# Reshaping a nanobody against a ThiS family protein

The nanobody covers a mixed surface on a ThiS family protein from Flavobacteriales: hydrophobic side chains on the strands, neighbouring loops with exposed backbone, and an acidic stretch of helix. All structures and binding outcomes here are computed predictions, not measurements.

Target: MEISYFGEIAEKTNKTSENLQEISDVNSLITFLKITYHLNESDFQIAVNHSIIEISEEKNLEEIDEIAVLSAFAGG

Starting nanobody: QVQLQESGGGLVQPGGSLRLSCAASGSISSIDAMGWYRQAPGKQREPVAISLTEGFMVYAEPVKGRFTISRDNAQNKVYLQMNSLKPEDTAVYYCWLRLPPTFPPSWGQGTQVTVSS

Predicted structure:
């Protein structure tokens, strides 16, 4: 599946997108981002098919899903 | 730096519509993202709609299909068209933008939206 990166996330990953085959749910994607790019959960938000996903929501990901990772503002 | 001014809030009946506007002024060179957050009484501020680079827009699930974000890059404005309003949409709505990494995000002062009979 293709993951699109925006804003500060694109800078931190040095990529605008990436293809991942072993990611099947949102939690696995979060773990990948934390381990691979040393991101904190407070630094990013995930959108699936243009809908922002709540951090506590478990969601399966399909090959046809449009997945975006974007900068978040922590606190406030 | 950058100043944000929201307008367009108010009192509206359920099922009604409002259009929020936000004007950005100051030293604006490149905008990474613009959008709207909201905060209801006793709750944390939450995203509503975000316009990203390349015209990619994302929405919170409760507003998807009812709210539409749009931008006027020539005037440095962002809009939120809110249709089919519900009492649950009652909150202070904040305009928000992010410049490149050398700056923290900028926030507006907020505009009150109240949806009540």
């Amino acid at each position: 599946m293709e993951i699109s990166y925006f804003g500060e996330i694109a800078e931190k990953t040095n990529k605008t997108s990436e293809n991942l085959q072993e990611i099947s749910d949102v939690n696995s994607l979060i773990t990948f981002l934390k381990i691979t790019y040393h991101l904190n959960e407070s630094d990013f938000q995930i959108a699936v098919n243009h809908s922002i996903i709540e951090i506590s929501e478990e969601k399966n990901l399909e090959e046809i899903d449009e997945i975006a990772v974007l900068s978040a503002f922590a606190g406030g | 730096q950058v100043q944000l001014q929201e307008s367009g809030g108010g009192l509206v009946q359920p099922g009604g519509s409002l259009r929020l506007s936000c004007a950005a002024s100051g030293s604006i060179s490149s905008i990474d993202a613009m959008g709207w957050y909201r905060q209801a009484p006793g709750k944390q501020r939450e995203p509503v709609a975000i316009s990203l680079t390349e015209g990619f827009m994302v929405y919170a699930e409760p507003v998807k299909g009812r709210f539409t974000i749009s931008r006027d890059n020539a005037q440095n404005k962002v809009y939120l068209q809110m249709n089919s309003l519900k009492p649950e949409d009652t909150a202070v709505y904040y305009c928000w933008l992010r410049l490149p990494p050398t700056f923290p995000p900028s926030w507006g002062q907020g505009t009150q939206v109240t949806v009540s009979s």

Numbering is sequential along each chain, and residues belong to the nanobody unless marked "target". Each round alters the template, the best design so far, and its changes carry forward only if they improve on it.

## Round 1: G55->N and P101->R

G55 in CDR2 makes no steady contact, while P101 in CDR3 rests against target E11. Is this pair affinity-enhancing, affinity-reducing or affinity-neutral?

Result: Affinity-enhancing, as predicted, and both changes enter the template. R101 adds a backbone hydrogen bond to target E11, R98 gains a salt bridge to that glutamate, and P47 meets target Q45. N55 makes no steady contact, so R101 is the likelier contributor, though it is not tested alone.

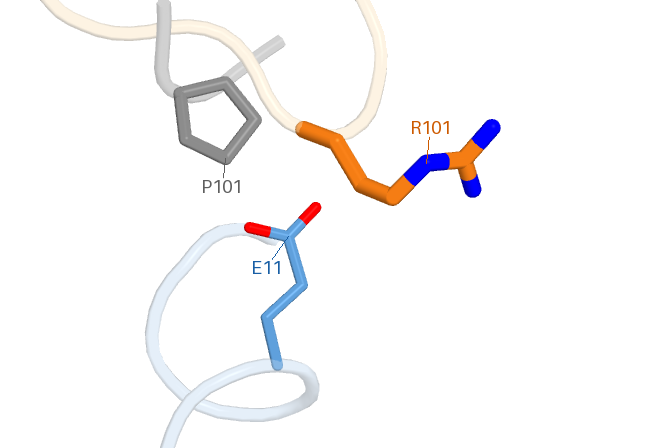
P101->R beside target E11, with the old side chain gray, the new one orange and the target blue. Only one of the repeated predictions is pictured each time, with dashes for its possible hydrogen bonds; a bond that most other predictions lack is treated as absent in the text.

## Round 2: A33->M and F103->Y

A33 in CDR1 has no steady partner, and F103 in CDR3 grazes target E8. Would this variant outcompete the template?

Result: Yes, it is predicted to, and both changes are kept. M33 reaches target F6, G7 and L70, I50 gains contact with target I52, and Y103 still only grazes target E8. Methionine probably fills hydrophobic space that alanine leaves open.

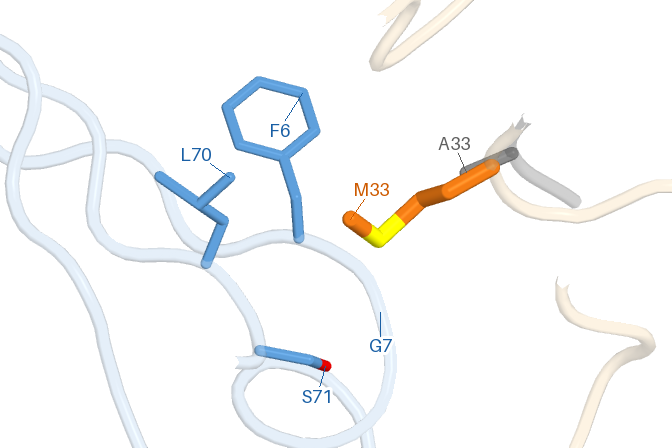
A33->M with target F6, G7, L70 and S71.

## Round 3: D32->E and F56->H

D32 in CDR1 sits near the like-charged target E11. F56 in CDR2 lies against target F6, H50 and A68. Do these changes strengthen the nanobody's hold?

Result: No, predicted binding gets much weaker. E32 retains the like-charge pairing, and H56 touches only target F6. The smaller, more polar ring may cover this patch poorly.

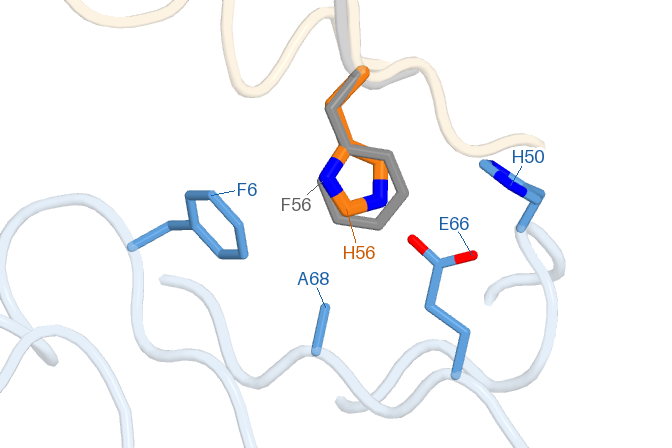
F56->H with target F6, H50, E66 and A68.

## Round 4: M57->L and R101->P

M57 in CDR2 makes a backbone hydrogen bond to target H50, as R101 does to target E11. How would you categorise the effect on affinity?

Result: Strongly affinity-reducing in the model. L57 keeps its bond, but P101 merely brushes target E11, and F56 loses target A68. Proline lacks both a backbone NH and a positive charge, which may matter, although L57 could share the blame.

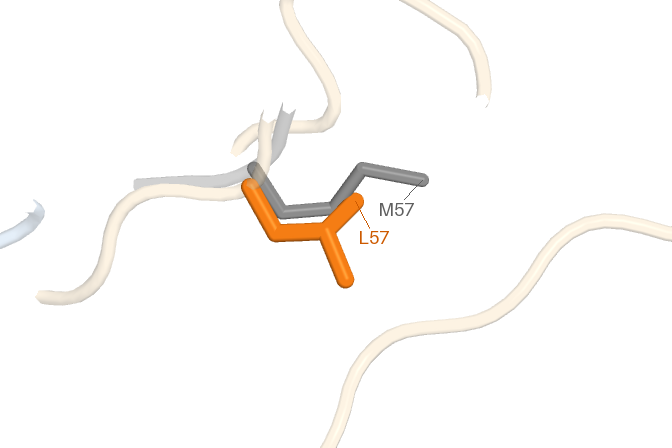
M57->L, with no target residue close enough to draw.

## Round 5: M57->L and P105->D

M57 bonds to target H50 through its backbone, and P105 in CDR3 leans on target F73. Would this variant beat the template to the target?

Result: No, it is expected to lose badly. The model cannot place it with confidence, so contacts offer no explanation. Aspartate plausibly suits an aromatic neighbour poorly, but the two changes are not separated.

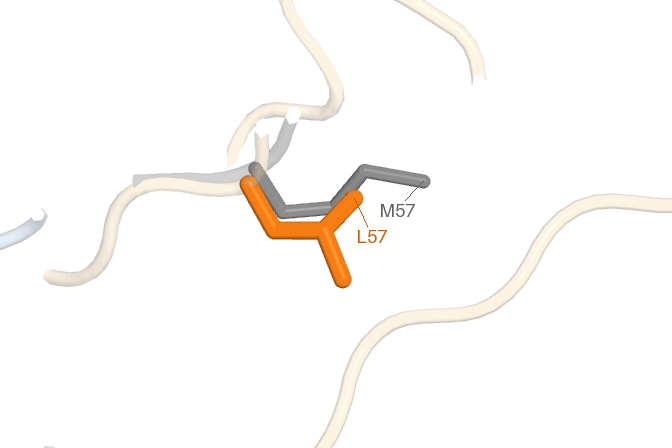
M57->L, with no target residue within drawing range.

## Round 6: V58->P

V58 in CDR2 nestles among target A47, H50 and I52. Does proline tighten the hold?

Result: No, modelled binding weakens sharply. P58 keeps target A47 and H50 but loses target I52. Its ring may also strain the backbone between M57 and Y59, which both hydrogen-bond to the target.

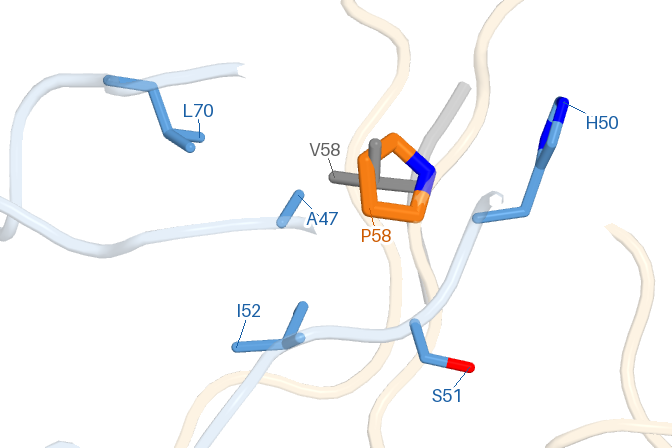
V58->P with target A47, H50, S51, I52 and L70.

## Round 7: Y59->L and R98->L

Y59 in CDR2 pairs backbone to backbone with target H50 and I52. R98 in CDR3 contacts target G7 and E8 and forms a salt bridge with target E11. Is the pair affinity-enhancing, reducing or neutral?

Result: Affinity-reducing, by prediction. L59 preserves the backbone bonds, but L98 only skims target G7, and M33 loses target F6 and L70. Removing a positive charge beside the acidic helix is a likely cost.

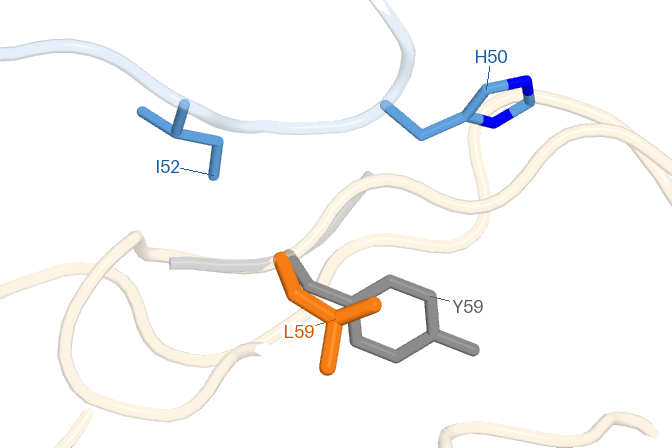
Y59->L with target H50 and I52.

## Round 8: V58->L

V58 touches target A47, H50 and I52. Would a leucine variant outcompete the template?

Result: No, it is predicted to lose. L58 keeps those partners and adds target L70, but M33 loses target L70 and framework K64 stops resting on target H50. The extra bulk seems to displace neighbouring contacts.

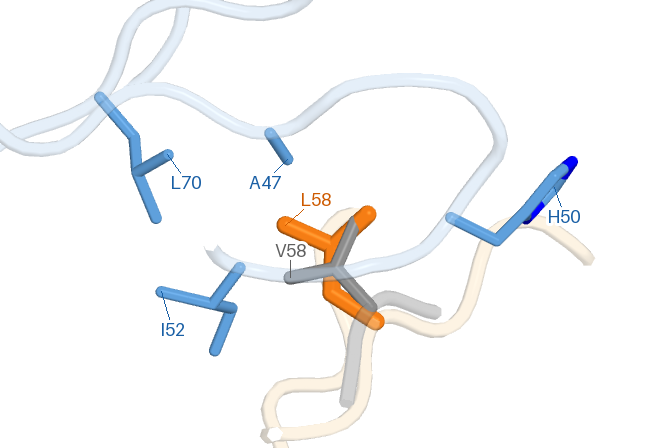
V58->L with target A47, H50, I52 and L70.

## Round 9: Y59->I and R98->H

Y59 bonds to the backbone of target H50 and I52, while R98 engages target G7, E8 and E11. Do these changes strengthen binding?

Result: No, computed binding gets weaker. I59 keeps the backbone bonds, but H98 retains only target G7, and M33, Y37 and K64 lose packing. Histidine, shorter and mostly uncharged, probably cannot replace arginine's salt bridge.

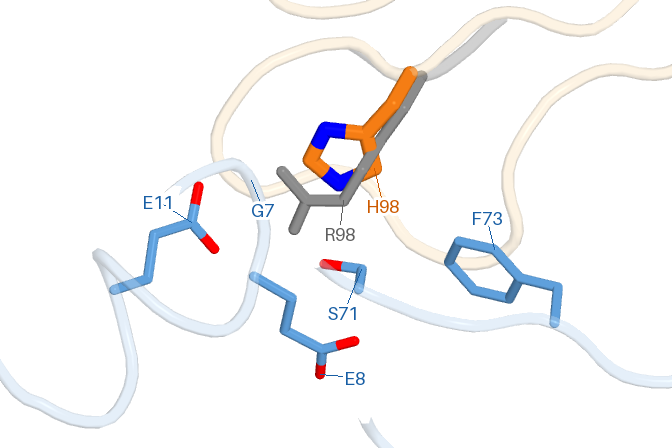
R98->H with target G7, E8, E11, S71 and F73.

## Round 10: D32->G and F56->L

D32 lies near target E11, and F56 covers target F6, H50 and A68. Which affinity category fits?

Result: Predicted to be strongly affinity-reducing. No reliable bound arrangement emerges, leaving the cause uncertain. Leucine removes an aromatic face, and glycine may loosen CDR1.

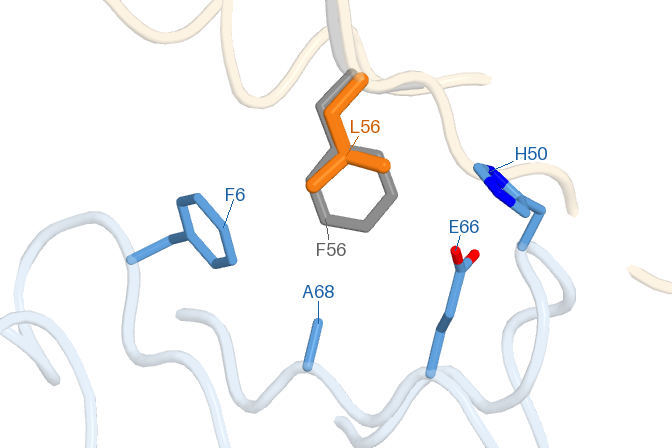
F56->L with target F6, H50, E66 and A68.

## Round 11: R101->L and Y103->M

R101 lies against target E11 and makes a backbone bond to it, while Y103 grazes target E8. Would this variant outcompete the template?

Result: Plausibly not; the predictions look evenly matched, so the template stays. L101 keeps both interactions, and M103 settles against target E8. A positive charge at 101 appears dispensable, unless M103 offsets its loss.

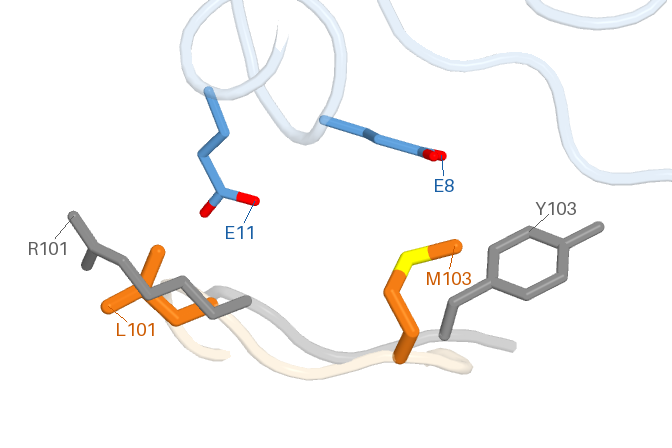
R101->L and Y103->M with target E8 and E11.

## Round 12: R98->H and P100->L

R98 touches target G7 and E8 and bridges to target E11, which P100 in CDR3 just brushes. Does this pair firm up the hold?

Result: No, binding is expected to weaken. H98 keeps only target G7, L100 has no steady contact, and M33 loses target F6 and L70. The missing salt bridge is again a likely cause.

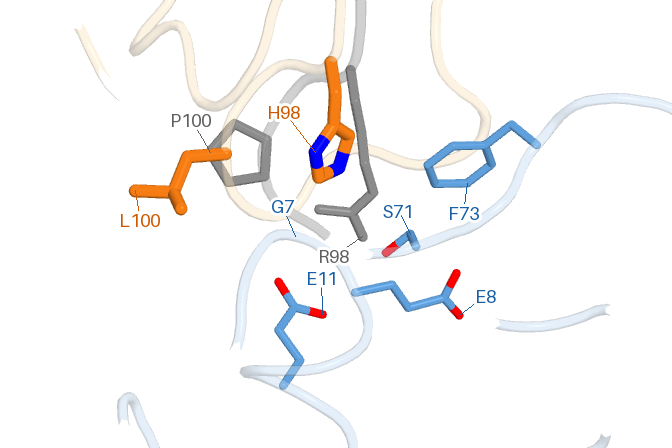
R98->H and P100->L with target G7, E8, E11, S71 and F73.

## Round 13: Y59->L and R101->N

Y59 pairs with the backbone of target H50 and I52, and R101 both bonds to and rests on target E11. Is affinity enhanced, reduced or unchanged?

Result: Reduced, in the model. The backbone bonds survive, but N101 loses packing against target E11, F56 against target A68, and K64 against target H50. Either change could be loosening the fit.

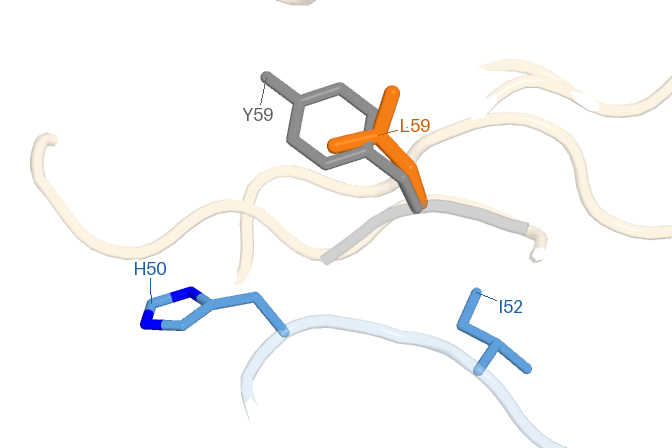
Y59->L beside target H50 and I52.

## Round 14: F56->Y

F56 sits against target F6, H50 and A68. Would a tyrosine variant outcompete the template?

Result: Yes, it is predicted to, and Y56 joins the template. The ring keeps target F6 and H50 but loses target A68, so the contacts do not explain the gain. The hydroxyl may suit the polar surroundings near target E66, though no steady bond appears here.

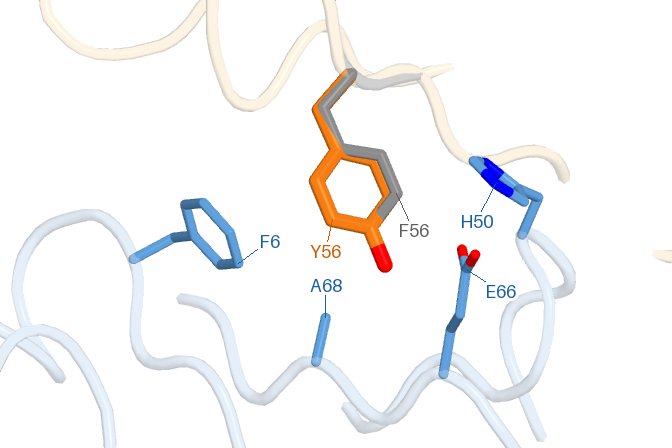
F56->Y with target F6, H50, E66 and A68.

## Round 15: Y59->S and Y103->H

Y59 bonds to the backbone of target H50 and I52, and Y103 lightly touches target E8. Do these changes strengthen the hold?

Result: No, predicted binding weakens. H103 gains packing and a hydrogen bond with target E8, and S59 keeps its backbone bonds. However, framework R45 and K64 lose packing against target G75 and H50, respectively. Tyrosine at 59 may help position K64.

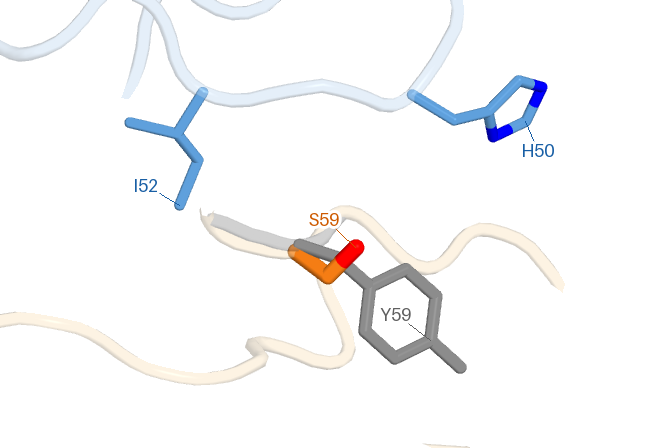
Y59->S with target H50 and I52.

## Round 16: R101->P and P105->E

R101 engages target E11, and P105 lies against target F73. How would you categorise this pair?

Result: Strongly affinity-reducing, as computed. P101 has no steady contact, while E105 keeps target F73 and bonds to the backbone of target A74. New bonds, including one from Y56 to target E66, apparently cannot offset the losses, which extend to M33 and Y37.

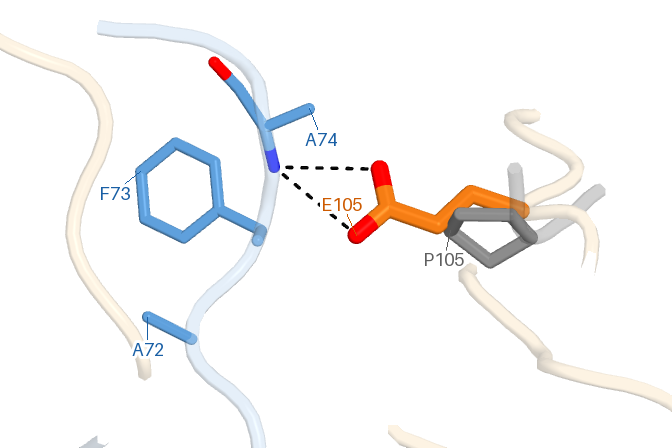
P105->E with target A72, F73 and A74.

## Round 17: Y56->F and P105->E

Y56 contacts target F6 and H50, and P105 contacts target F73. Would this variant win against the template?

Result: No, it is expected to lose heavily. F56 regains target A68, but E105 scarcely reaches target F73, and M33 loses target L70. Undoing round 14 probably explains part of the drop, and placing a charge beside target F73 may explain the rest.

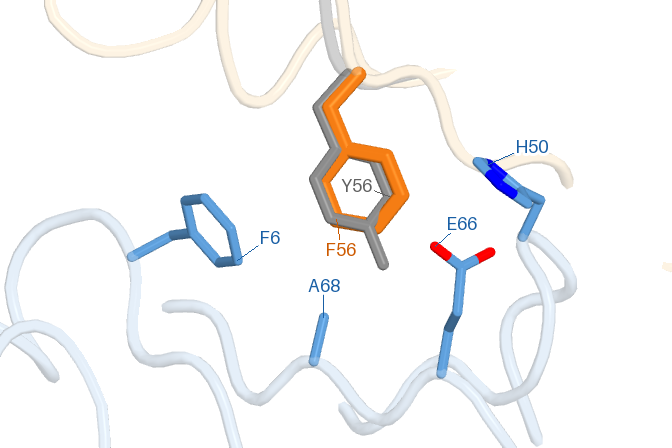
Y56->F with target F6, H50, E66 and A68.

## What this target wants from a binder

The best design comes from round 14 and carries A33->M, G55->N, F56->Y, P101->R and F103->Y. Its predicted binding is far better than the starting nanobody's, with moderate confidence in the modelled interface.

Final nanobody: QVQLQESGGGLVQPGGSLRLSCAASGSISSIDMMGWYRQAPGKQREPVAISLTENYMVYAEPVKGRFTISRDNAQNKVYLQMNSLKPEDTAVYYCWLRLPRTYPPSWGQGTQVTVSS

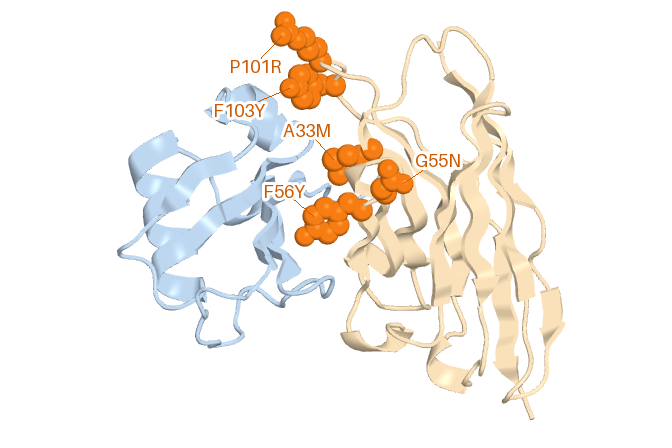
The final complex, with the target pale blue, the nanobody pale orange and the changed side chains as orange spheres.

The predictions favor hydrophobic cover over target F6 and L70, supplied by M33, I50 and L52, with an aromatic ring at 56, preferably tyrosine. Along target H50 and I52, they favor a compact valine at 58 between the backbone bonds of M57 and Y59. At the acidic helix, they favor arginine at 98 and a residue at 101 that both bonds to and lies against target E11, as arginine and leucine do. Around target F73, they favor the rings of W96, P105 and W107.

The predictions argue directly against proline or leucine at 58. On the less certain evidence of paired changes, they also discourage histidine or leucine at 56, leucine at 57, replacing Y59 or R98, proline at 101, and acidic residues at 105.